# Side-chain replacements in a nanobody directed at a bacterial STAS/SEC14 domain-containing protein

The target, a bacterial STAS/SEC14 domain-containing protein, had the sequence MVERIRFIKHAGRDILLLDFSNFNADDFFEAIDFAKDVIASQPEKSLLTLTDVTGARFDKYVTMELKEFASHNKPYVKAAAVVGVKGLKEVILNTIMLFSQRKFHAFDSIEDAKEWLTKN

The starting binder, a nanobody, had the sequence QVQLQESGGGLVQPGGSLRLSCIASGRIDDRYSMGWFRQVPGKERTFVSGIMHRLGSTYYVNSVKGRFTISRDRAKNTVYLQMNSLKPEDTAVYYCAAKRSGSRARYWGQGTQVTVSS

Modelled complex:
Amino acid sequence: MVERIRFIKHAGRDILLLDFSNFNADDFFEAIDFAKDVIASQPEKSLLTLTDVTGARFDKYVTMELKEFASHNKPYVKAAAVVGVKGLKEVILNTIMLFSQRKFHAFDSIEDAKEWLTKN
Amino acid sequence: QVQLQESGGGLVQPGGSLRLSCIASGRIDDRYSMGWFRQVPGKERTFVSGIMHRLGSTYYVNSVKGRFTISRDRAKNTVYLQMNSLKPEDTAVYYCAAKRSGSRARYWGQGTQVTVSS
């Protein structure tokens, strides 16, 4: 993995990839702080985001940070997709959506997420 | 408790290069991410590039990607910004920033002027 936070191209459009795969809590805290700066550098209502949480481990402190992160990003994002949301992560995702007043769409694969993001 | 000192700014012609340095001192440890922001007169300070401490990932805003390189010397608590192929639109005061993971506080240097002009 070269970069965890990067733009990728799909169908002629830019998607901001947030690769949080296999993260522990310390990884989340570092990456969230960094990603806030990246996202705030973008025009409002400009971003298609794809967040990968495959194999990531959550605790309640990470969940609290993710709620705030989702709220911070709201003015910048047109559409948001997530992958790797299984089991308890689904409950966490619902909690994040309720708190932040944001909509995330969960997909089984990165490819499905990319297809959905670029059709909106 | 953390102090940042930038250096390496100056006047350079378009197409030229500069290397900025930022030395961190005080109560700094291995959990600080560091980066560079810049401010053009009359505008707010904007993110340029950063480097994650533990994960090692870097990011560059699109306008500098391929021309600027951020790096770190952990032994010297120093972060660098190598700026190549400089353009007049890169003219700004460049600020070093440091932030500890999970903290709300961000530390700033005093800034170093970069002027790209013929």
């Amino acid at each position: 993995m070269v970069e965890r936070i990067r733009f990728i191209k799909h169908a002629g459009r830019d998607i901001l990839l947030l690769d949080f795969s296999n993260f522990n809590a310390d990884d989340f805290f570092e990456a969230i702080d960094f990603a806030k700066d990246v996202i705030a550098s973008q025009p409002e209502k400009s971003l298609l985001t794809l967040t990968d949480v495959t194999g990531a481990r959550f605790d309640k402190y990470v969940t609290m940070e993710l709620k705030e992160f989702a709220s911070h990003n709201k003015p910048y994002v047109k559409a948001a997709a997530v992958v790797g949301v299984k089991g308890l992560k689904e409950v966490i995702l619902n909690t994040i959506m309720l708190f932040s007043q944001r909509k995330f769409h969960a997909f089984d694969s990165i490819e499905d997420a990319k297809e959905w993001l670029t059709k909106n | 408790q953390v102090q940042l000192q930038e250096s390496g700014g100056g006047l350079v012609q378009p197409g030229g290069s500069l290397r900025l340095s930022c030395i961190a001192s005080g109560r700094i440890d291995d959990r600080y991410s560091m980066g560079w922001f810049r401010q053009v007169p009359g505008k707010e300070r904007t993110f340029v590039s950063g480097i994650m401490h533990r994960l090692g990932s870097t990011y560059y805003v699109n306008s500098v990607k391929g021309r600027f390189t951020i790096s770190r010397d952990r032994a010297k608590n120093t972060v660098y910004l190598q700026m190549n192929s400089l353009k007049p639109e890169d003219t700004a005061v460049y600020y070093c920033a440091a932030k500890r993971s999970g903290s709300r506080a961000r530390y700033w240097g005093q800034g170093t002027q970069v002027t790209v002009s013929s």

Residues were numbered sequentially along each chain, without an antibody numbering scheme. All structures and effects on binding came from prediction, and none was measured.

The site centred on a helical stretch of the target, where acidic Asp26, Asp27, Glu30, Asp33 and Asp37 lay among nonpolar Ala31, Phe34 and Val38, beside the N-terminal segment containing Ile5. The binder met it mainly through its CDR2 and CDR3 loops and framework Phe47. Each mutant was compared with the baseline, the best design up to that point, initially the starting nanobody.

## 1. Lysine 99 to tyrosine

Binder Lys99, in CDR3, formed a salt bridge with target Asp33. The tyrosine mutant was a poorer predicted binder and was set aside. Tyr99 hydrogen-bonded to target Asp37 instead, and contacts changed elsewhere, including a new salt bridge from binder Arg104 to target Glu65. A neutral ring probably suited these aspartates less than a positive charge did.

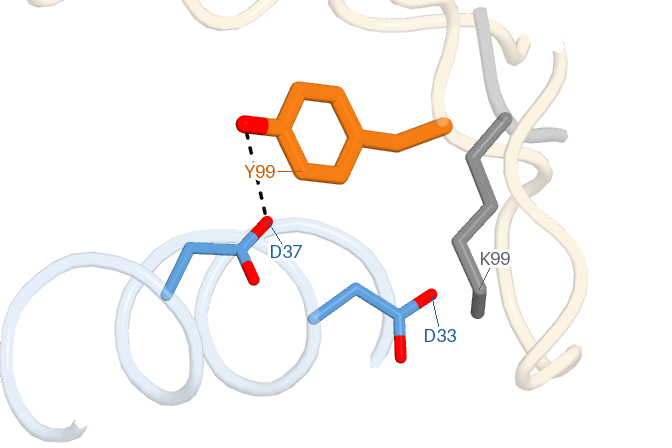
Lysine 99 to tyrosine near target Asp33 and Asp37, with the old side chain gray, the new one orange and target residues blue. In every panel, a dashed line is a polar contact in that particular model; a bond that most other predictions lack is treated as absent in the text.

## 2. Arginine 54 to asparagine

In CDR2, binder Arg54 made a salt bridge with target Asp27 and a backbone hydrogen bond to Glu30. Asparagine was expected to reduce affinity greatly and was not kept. No reliable complex emerged, possibly because a short, neutral amide could not pair with the acidic patch as arginine did.

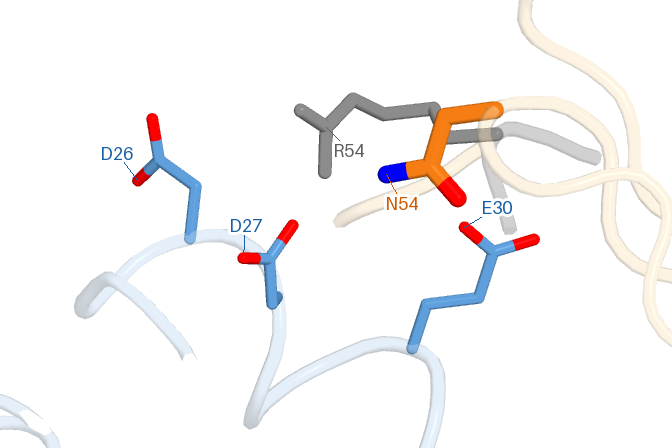
Arginine 54 to asparagine, with target Asp26, Asp27 and Glu30.

## 3. Glycine 50 to proline

Binder Gly50, at the start of CDR2, only grazed target Phe34. Proline was strongly disfavored by the calculation, so glycine stayed. The mutant could not be placed with confidence. Proline restricts the backbone and lacks an amide hydrogen, and may have distorted the strand leading into the loop.

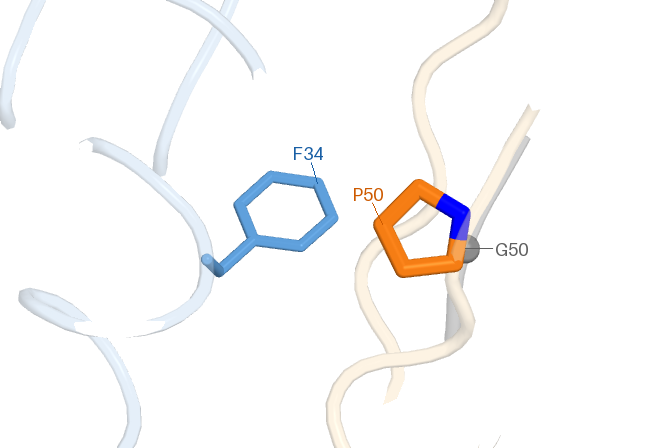
Glycine 50 to proline, with target Phe34.

## 4. Arginine 100 to lysine

Binder Arg100, in CDR3, had marginal contact with target Asp33. Lysine left predicted affinity essentially unchanged and was not adopted. It touched Asp33 just as lightly, as might be expected of a conservative replacement at the edge of an interface.

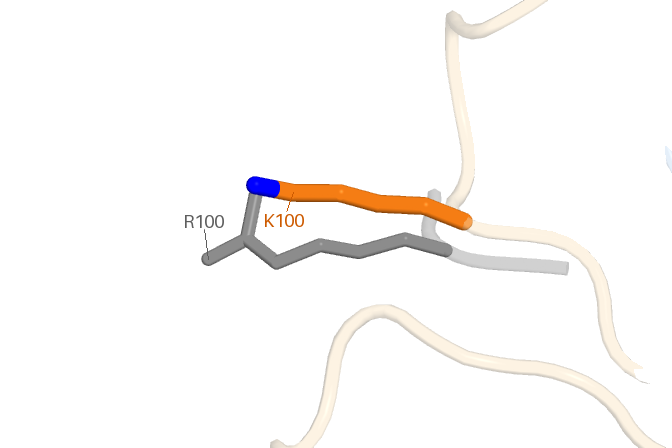
Arginine 100 to lysine, with no target residue near enough to be drawn.

## 5. Arginine 31 to threonine

Binder Arg31, in CDR1, formed a salt bridge with target Asp26. Threonine was computed to be neutral, and the baseline stood. Thr31 made no lasting contact, but binder Arg54 now engaged Asp26, and binder Tyr59 packed against target Phe7. The original bridge was apparently either dispensable or compensated.

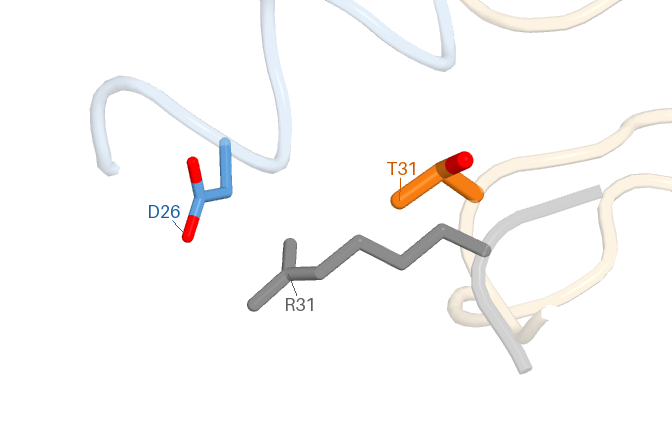
Arginine 31 to threonine, with target Asp26.

## 6. Threonine 58 to arginine

Binder Thr58, in CDR2, hydrogen-bonded to target Glu3. The arginine mutant was expected to be a stronger binder and became the baseline. Arg58 held Glu3 through a backbone hydrogen bond, with no salt bridge. Added positive charge may have suited the acidic target, but the contacts did not explain the gain.

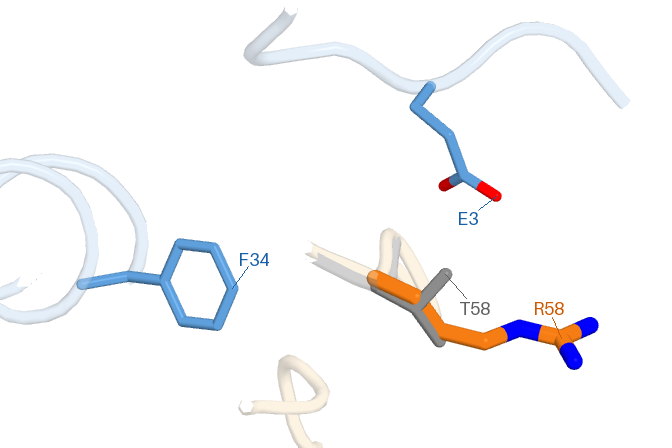
Threonine 58 to arginine, with target Glu3 and Phe34.

## 7. Serine 103 to aspartate

Binder Ser103, in CDR3, just brushed target Asp33. Aspartate made little difference to predicted binding and was not carried forward. Asp103 had no persistent target contact, and binder Tyr59 lost its packing against target Ile5. The negative charge was presumably tolerated because it stayed clear of the target's carboxylates.

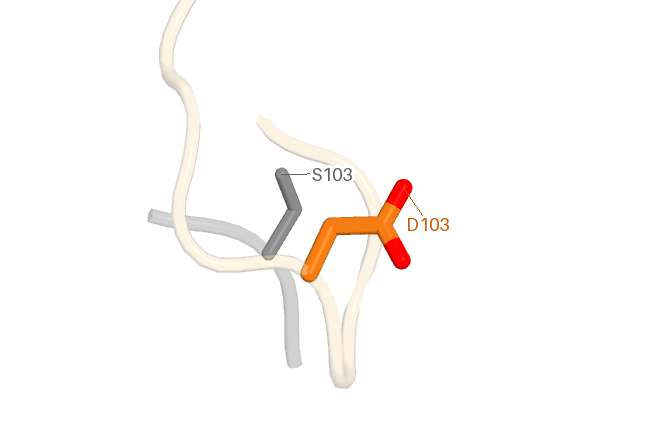
Serine 103 to aspartate, with no target residue within drawing range.

## 8. Glycine 102 to arginine

Binder Gly102, in CDR3, made a backbone hydrogen bond to target Asp33. Arginine was expected to enhance affinity and joined Arg58 in the baseline. It preserved that bond, packed against target Phe29 and Tyr61, and formed a salt bridge with Glu65, while binder Arg54 gained packing on target Glu30. The long, charged side chain probably helped by reaching surface inaccessible to glycine.

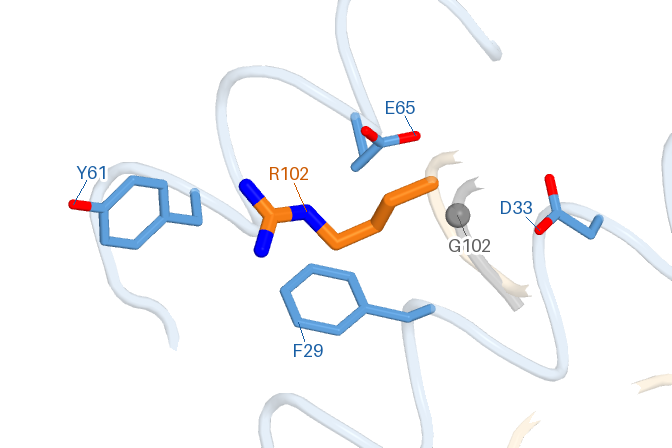
Glycine 102 to arginine, with target Phe29, Asp33, Tyr61 and Glu65.

## 9. Alanine 105 to phenylalanine

Binder Ala105, also in CDR3, had no consistent contact with the target. Phenylalanine was computed to be favorable and was added to the baseline. Its ring lay against target Asp37, and the pose shifted. Binder Ser33 and Phe47 gained packing on target Phe34, and Arg54 bonded to the backbone of target Asp26. Some contacts lapsed, including binder Leu55 with target Phe23 and binder Arg58 with target Glu3. The benefit may have owed as much to this reseating as to the ring itself.

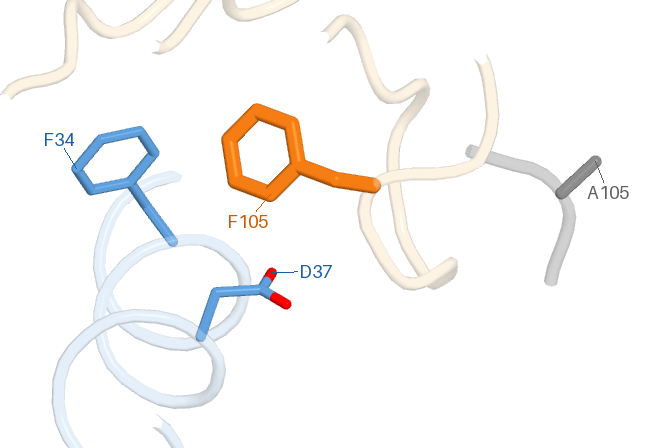
Alanine 105 to phenylalanine, with target Phe34 and Asp37 and the old binder laid onto the new pose.

## 10. Arginine 54 to serine

Binder Arg54 by now packed against target Asp26 and bonded to its backbone, formed salt bridges with Asp27 and Glu30, and made a backbone hydrogen bond to Glu30. The serine mutant was a much poorer predicted binder and was discarded. Only the backbone bond to Glu30 survived, suggesting that the side chain's charge and reach supplied most of this position's contribution.

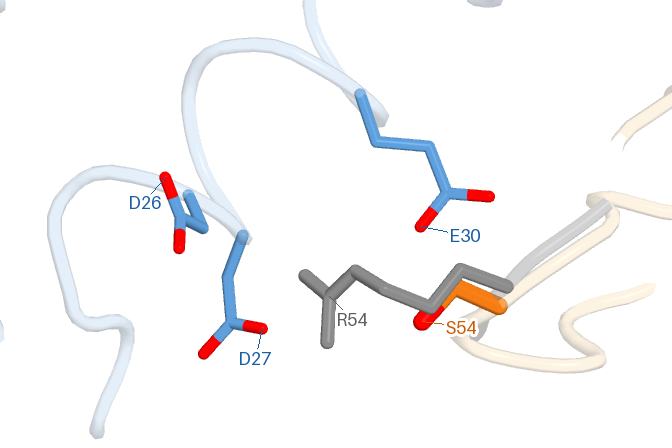
Arginine 54 to serine, with target Asp26, Asp27 and Glu30.

## 11. Methionine 52 to phenylalanine

Binder Met52, in CDR2, nestled among target Ile5, Glu30, Ala31 and Phe34. Phenylalanine was computed to be highly unfavorable, and methionine was retained. The mutant had no dependable binding mode. Although both residues are hydrophobic, a broad, rigid ring may not have fitted a space that flexible methionine could follow.

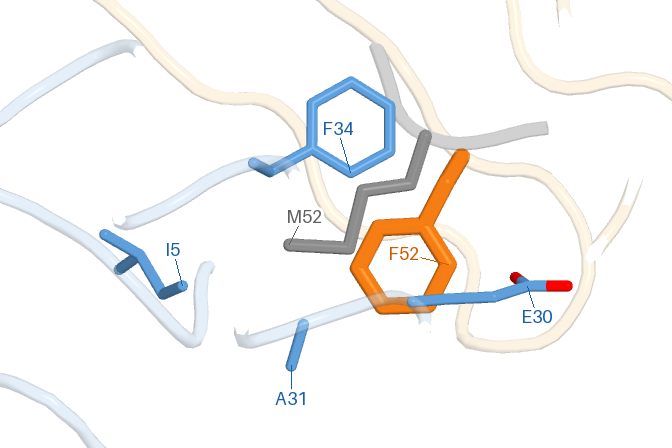
Methionine 52 to phenylalanine, with target Ile5, Glu30, Ala31 and Phe34.

## 12. Tyrosine 59 to tryptophan

Binder Tyr59, in CDR2, packed against target Ile5, Phe7, Phe34 and Val38 and hydrogen-bonded to Gln42. The tryptophan mutant was expected to be a far weaker binder and was dropped. Trp59 kept Ile5, Phe34 and Val38 but lost Phe7 and Gln42. Binder Ser57 and Arg58 also lost their bonds to the backbone of target Val2, and binder Tyr60 left target Glu3. The larger ring, lacking tyrosine's hydroxyl, seemed to loosen this whole edge of the interface.

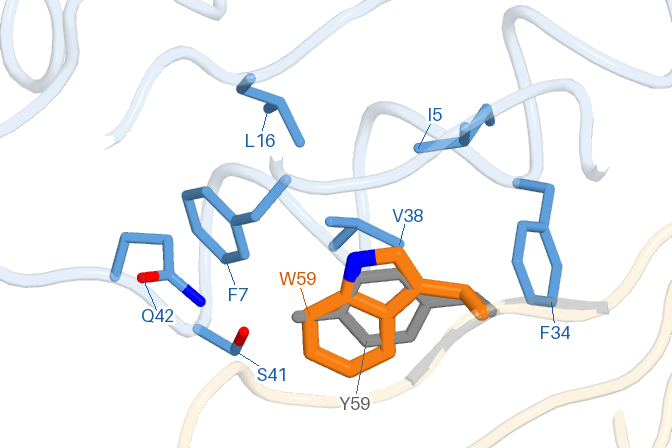
Tyrosine 59 to tryptophan, with target residues including Ile5, Phe7, Phe34, Val38 and Gln42.

## 13. Histidine 53 to tryptophan

Binder His53, in CDR2, rested against target Glu30 and made a backbone hydrogen bond to it. The calculation heavily disfavored tryptophan, and the baseline was unchanged. The resulting complex was too uncertain to interpret, though the bulkier indole may have crowded the loop where it gripped Glu30.

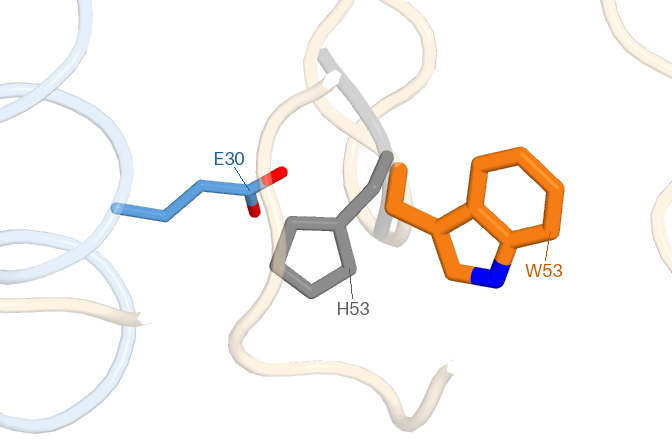
Histidine 53 to tryptophan, with target Glu30.

## 14. Glycine 56 to tryptophan

Binder Gly56, in CDR2, lightly touched target Met1. Tryptophan was expected to reduce affinity sharply and was not retained. It packed against Met1, but binder Phe47 lost target Ser41, while binder Arg54 and Tyr59 lost their hydrogen bonds to the Asp26 backbone and Gln42, respectively. Glycine may have permitted a turn that a large residue strained.

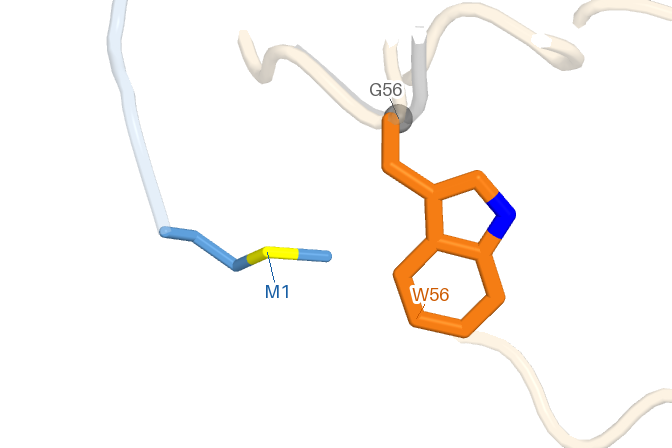
Glycine 56 to tryptophan, with target Met1.

## 15. Arginine 102 to leucine

In the baseline, binder Arg102 made a backbone hydrogen bond to target Asp33 and a salt bridge with Glu65. The leucine mutant was expected to be a weaker binder, so arginine remained. Leu102 kept only the backbone bond, and binder Phe47 lost target Ser41. Together with the glycine comparison, this suggested that length and positive charge served better here than hydrophobic bulk.

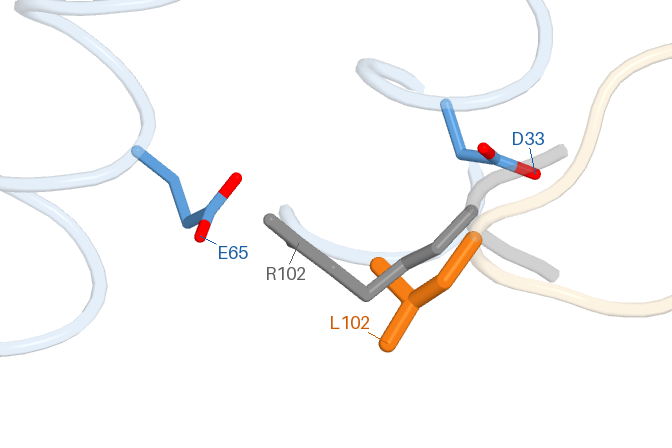
Arginine 102 to leucine, with target Asp33 and Glu65.

## 16. Arginine 54 to valine

Binder Arg54 still engaged target Asp26, Asp27 and Glu30. Valine was computed to be very unfavorable and was not taken up. No trustworthy pose was obtained. Like asparagine and serine, valine is short and uncharged, consistent with a need for a long cation at this acidic cluster.

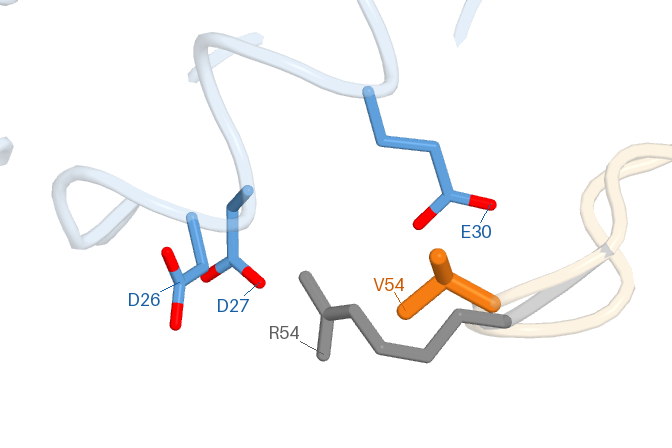
Arginine 54 to valine, laid onto the earlier design's pose, with target Asp26, Asp27 and Glu30.

## 17. Arginine 100 to asparagine

Binder Arg100 remained in only glancing contact with target Asp33. The asparagine mutant was a comparable predicted binder and did not displace the baseline. Asn100 was equally peripheral, so charge seemed unnecessary here. Binder Arg102 lost its salt bridge with target Glu65 without evident cost, a caution against crediting that bridge alone for arginine's advantage at position 102.

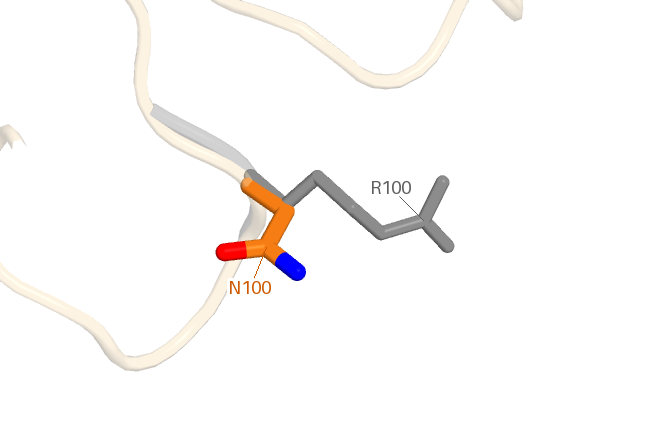
Arginine 100 to asparagine, with no target residue close enough to appear.

## The resulting design and the preferences of the target

The best design combined threonine 58 to arginine, glycine 102 to arginine and alanine 105 to phenylalanine. It was a far better predicted binder than the starting nanobody, with a confidently modelled interface. Its sequence was QVQLQESGGGLVQPGGSLRLSCIASGRIDDRYSMGWFRQVPGKERTFVSGIMHRLGSRYYVNSVKGRFTISRDRAKNTVYLQMNSLKPEDTAVYYCAAKRSRSRFRYWGQGTQVTVSS

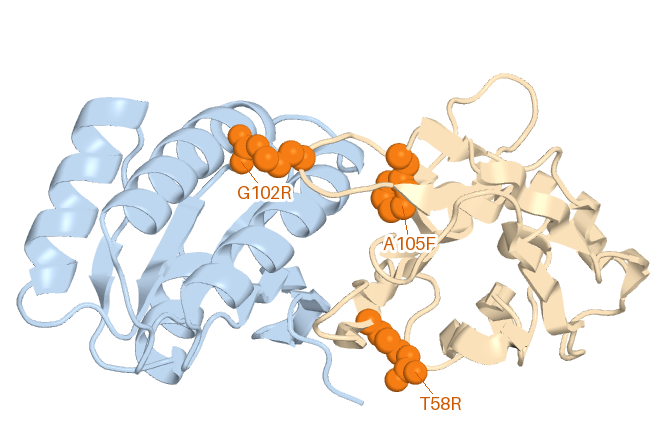
The whole final complex, with the target pale blue, the binder pale orange and side chains that differ from the start as orange spheres.

The predictions favored positive side chains placed within reach of the target's acids: binder Arg54 at Asp26, Asp27 and Glu30, Lys99 at Asp33 and Asp37, and Arg102 toward Glu65. Charge mattered little in the replacements at peripheral positions 31, 100 and 103. Arginine was also preferred at 58, for unclear reasons, and phenylalanine at 105, against target Asp37.

On the target's nonpolar patch around Ile5, Phe34 and Val38, the calculations favored a close fit over greater bulk, with flexible methionine at binder position 52 and tyrosine at 59, whose hydroxyl could reach target Gln42. Binder Phe47 also covered this patch but was not varied. The changes to avoid, according to the predictions, were neutral residues at 54, 99 or 102, proline in place of Gly50, and large rings in place of Met52, His53, Gly56 or Tyr59.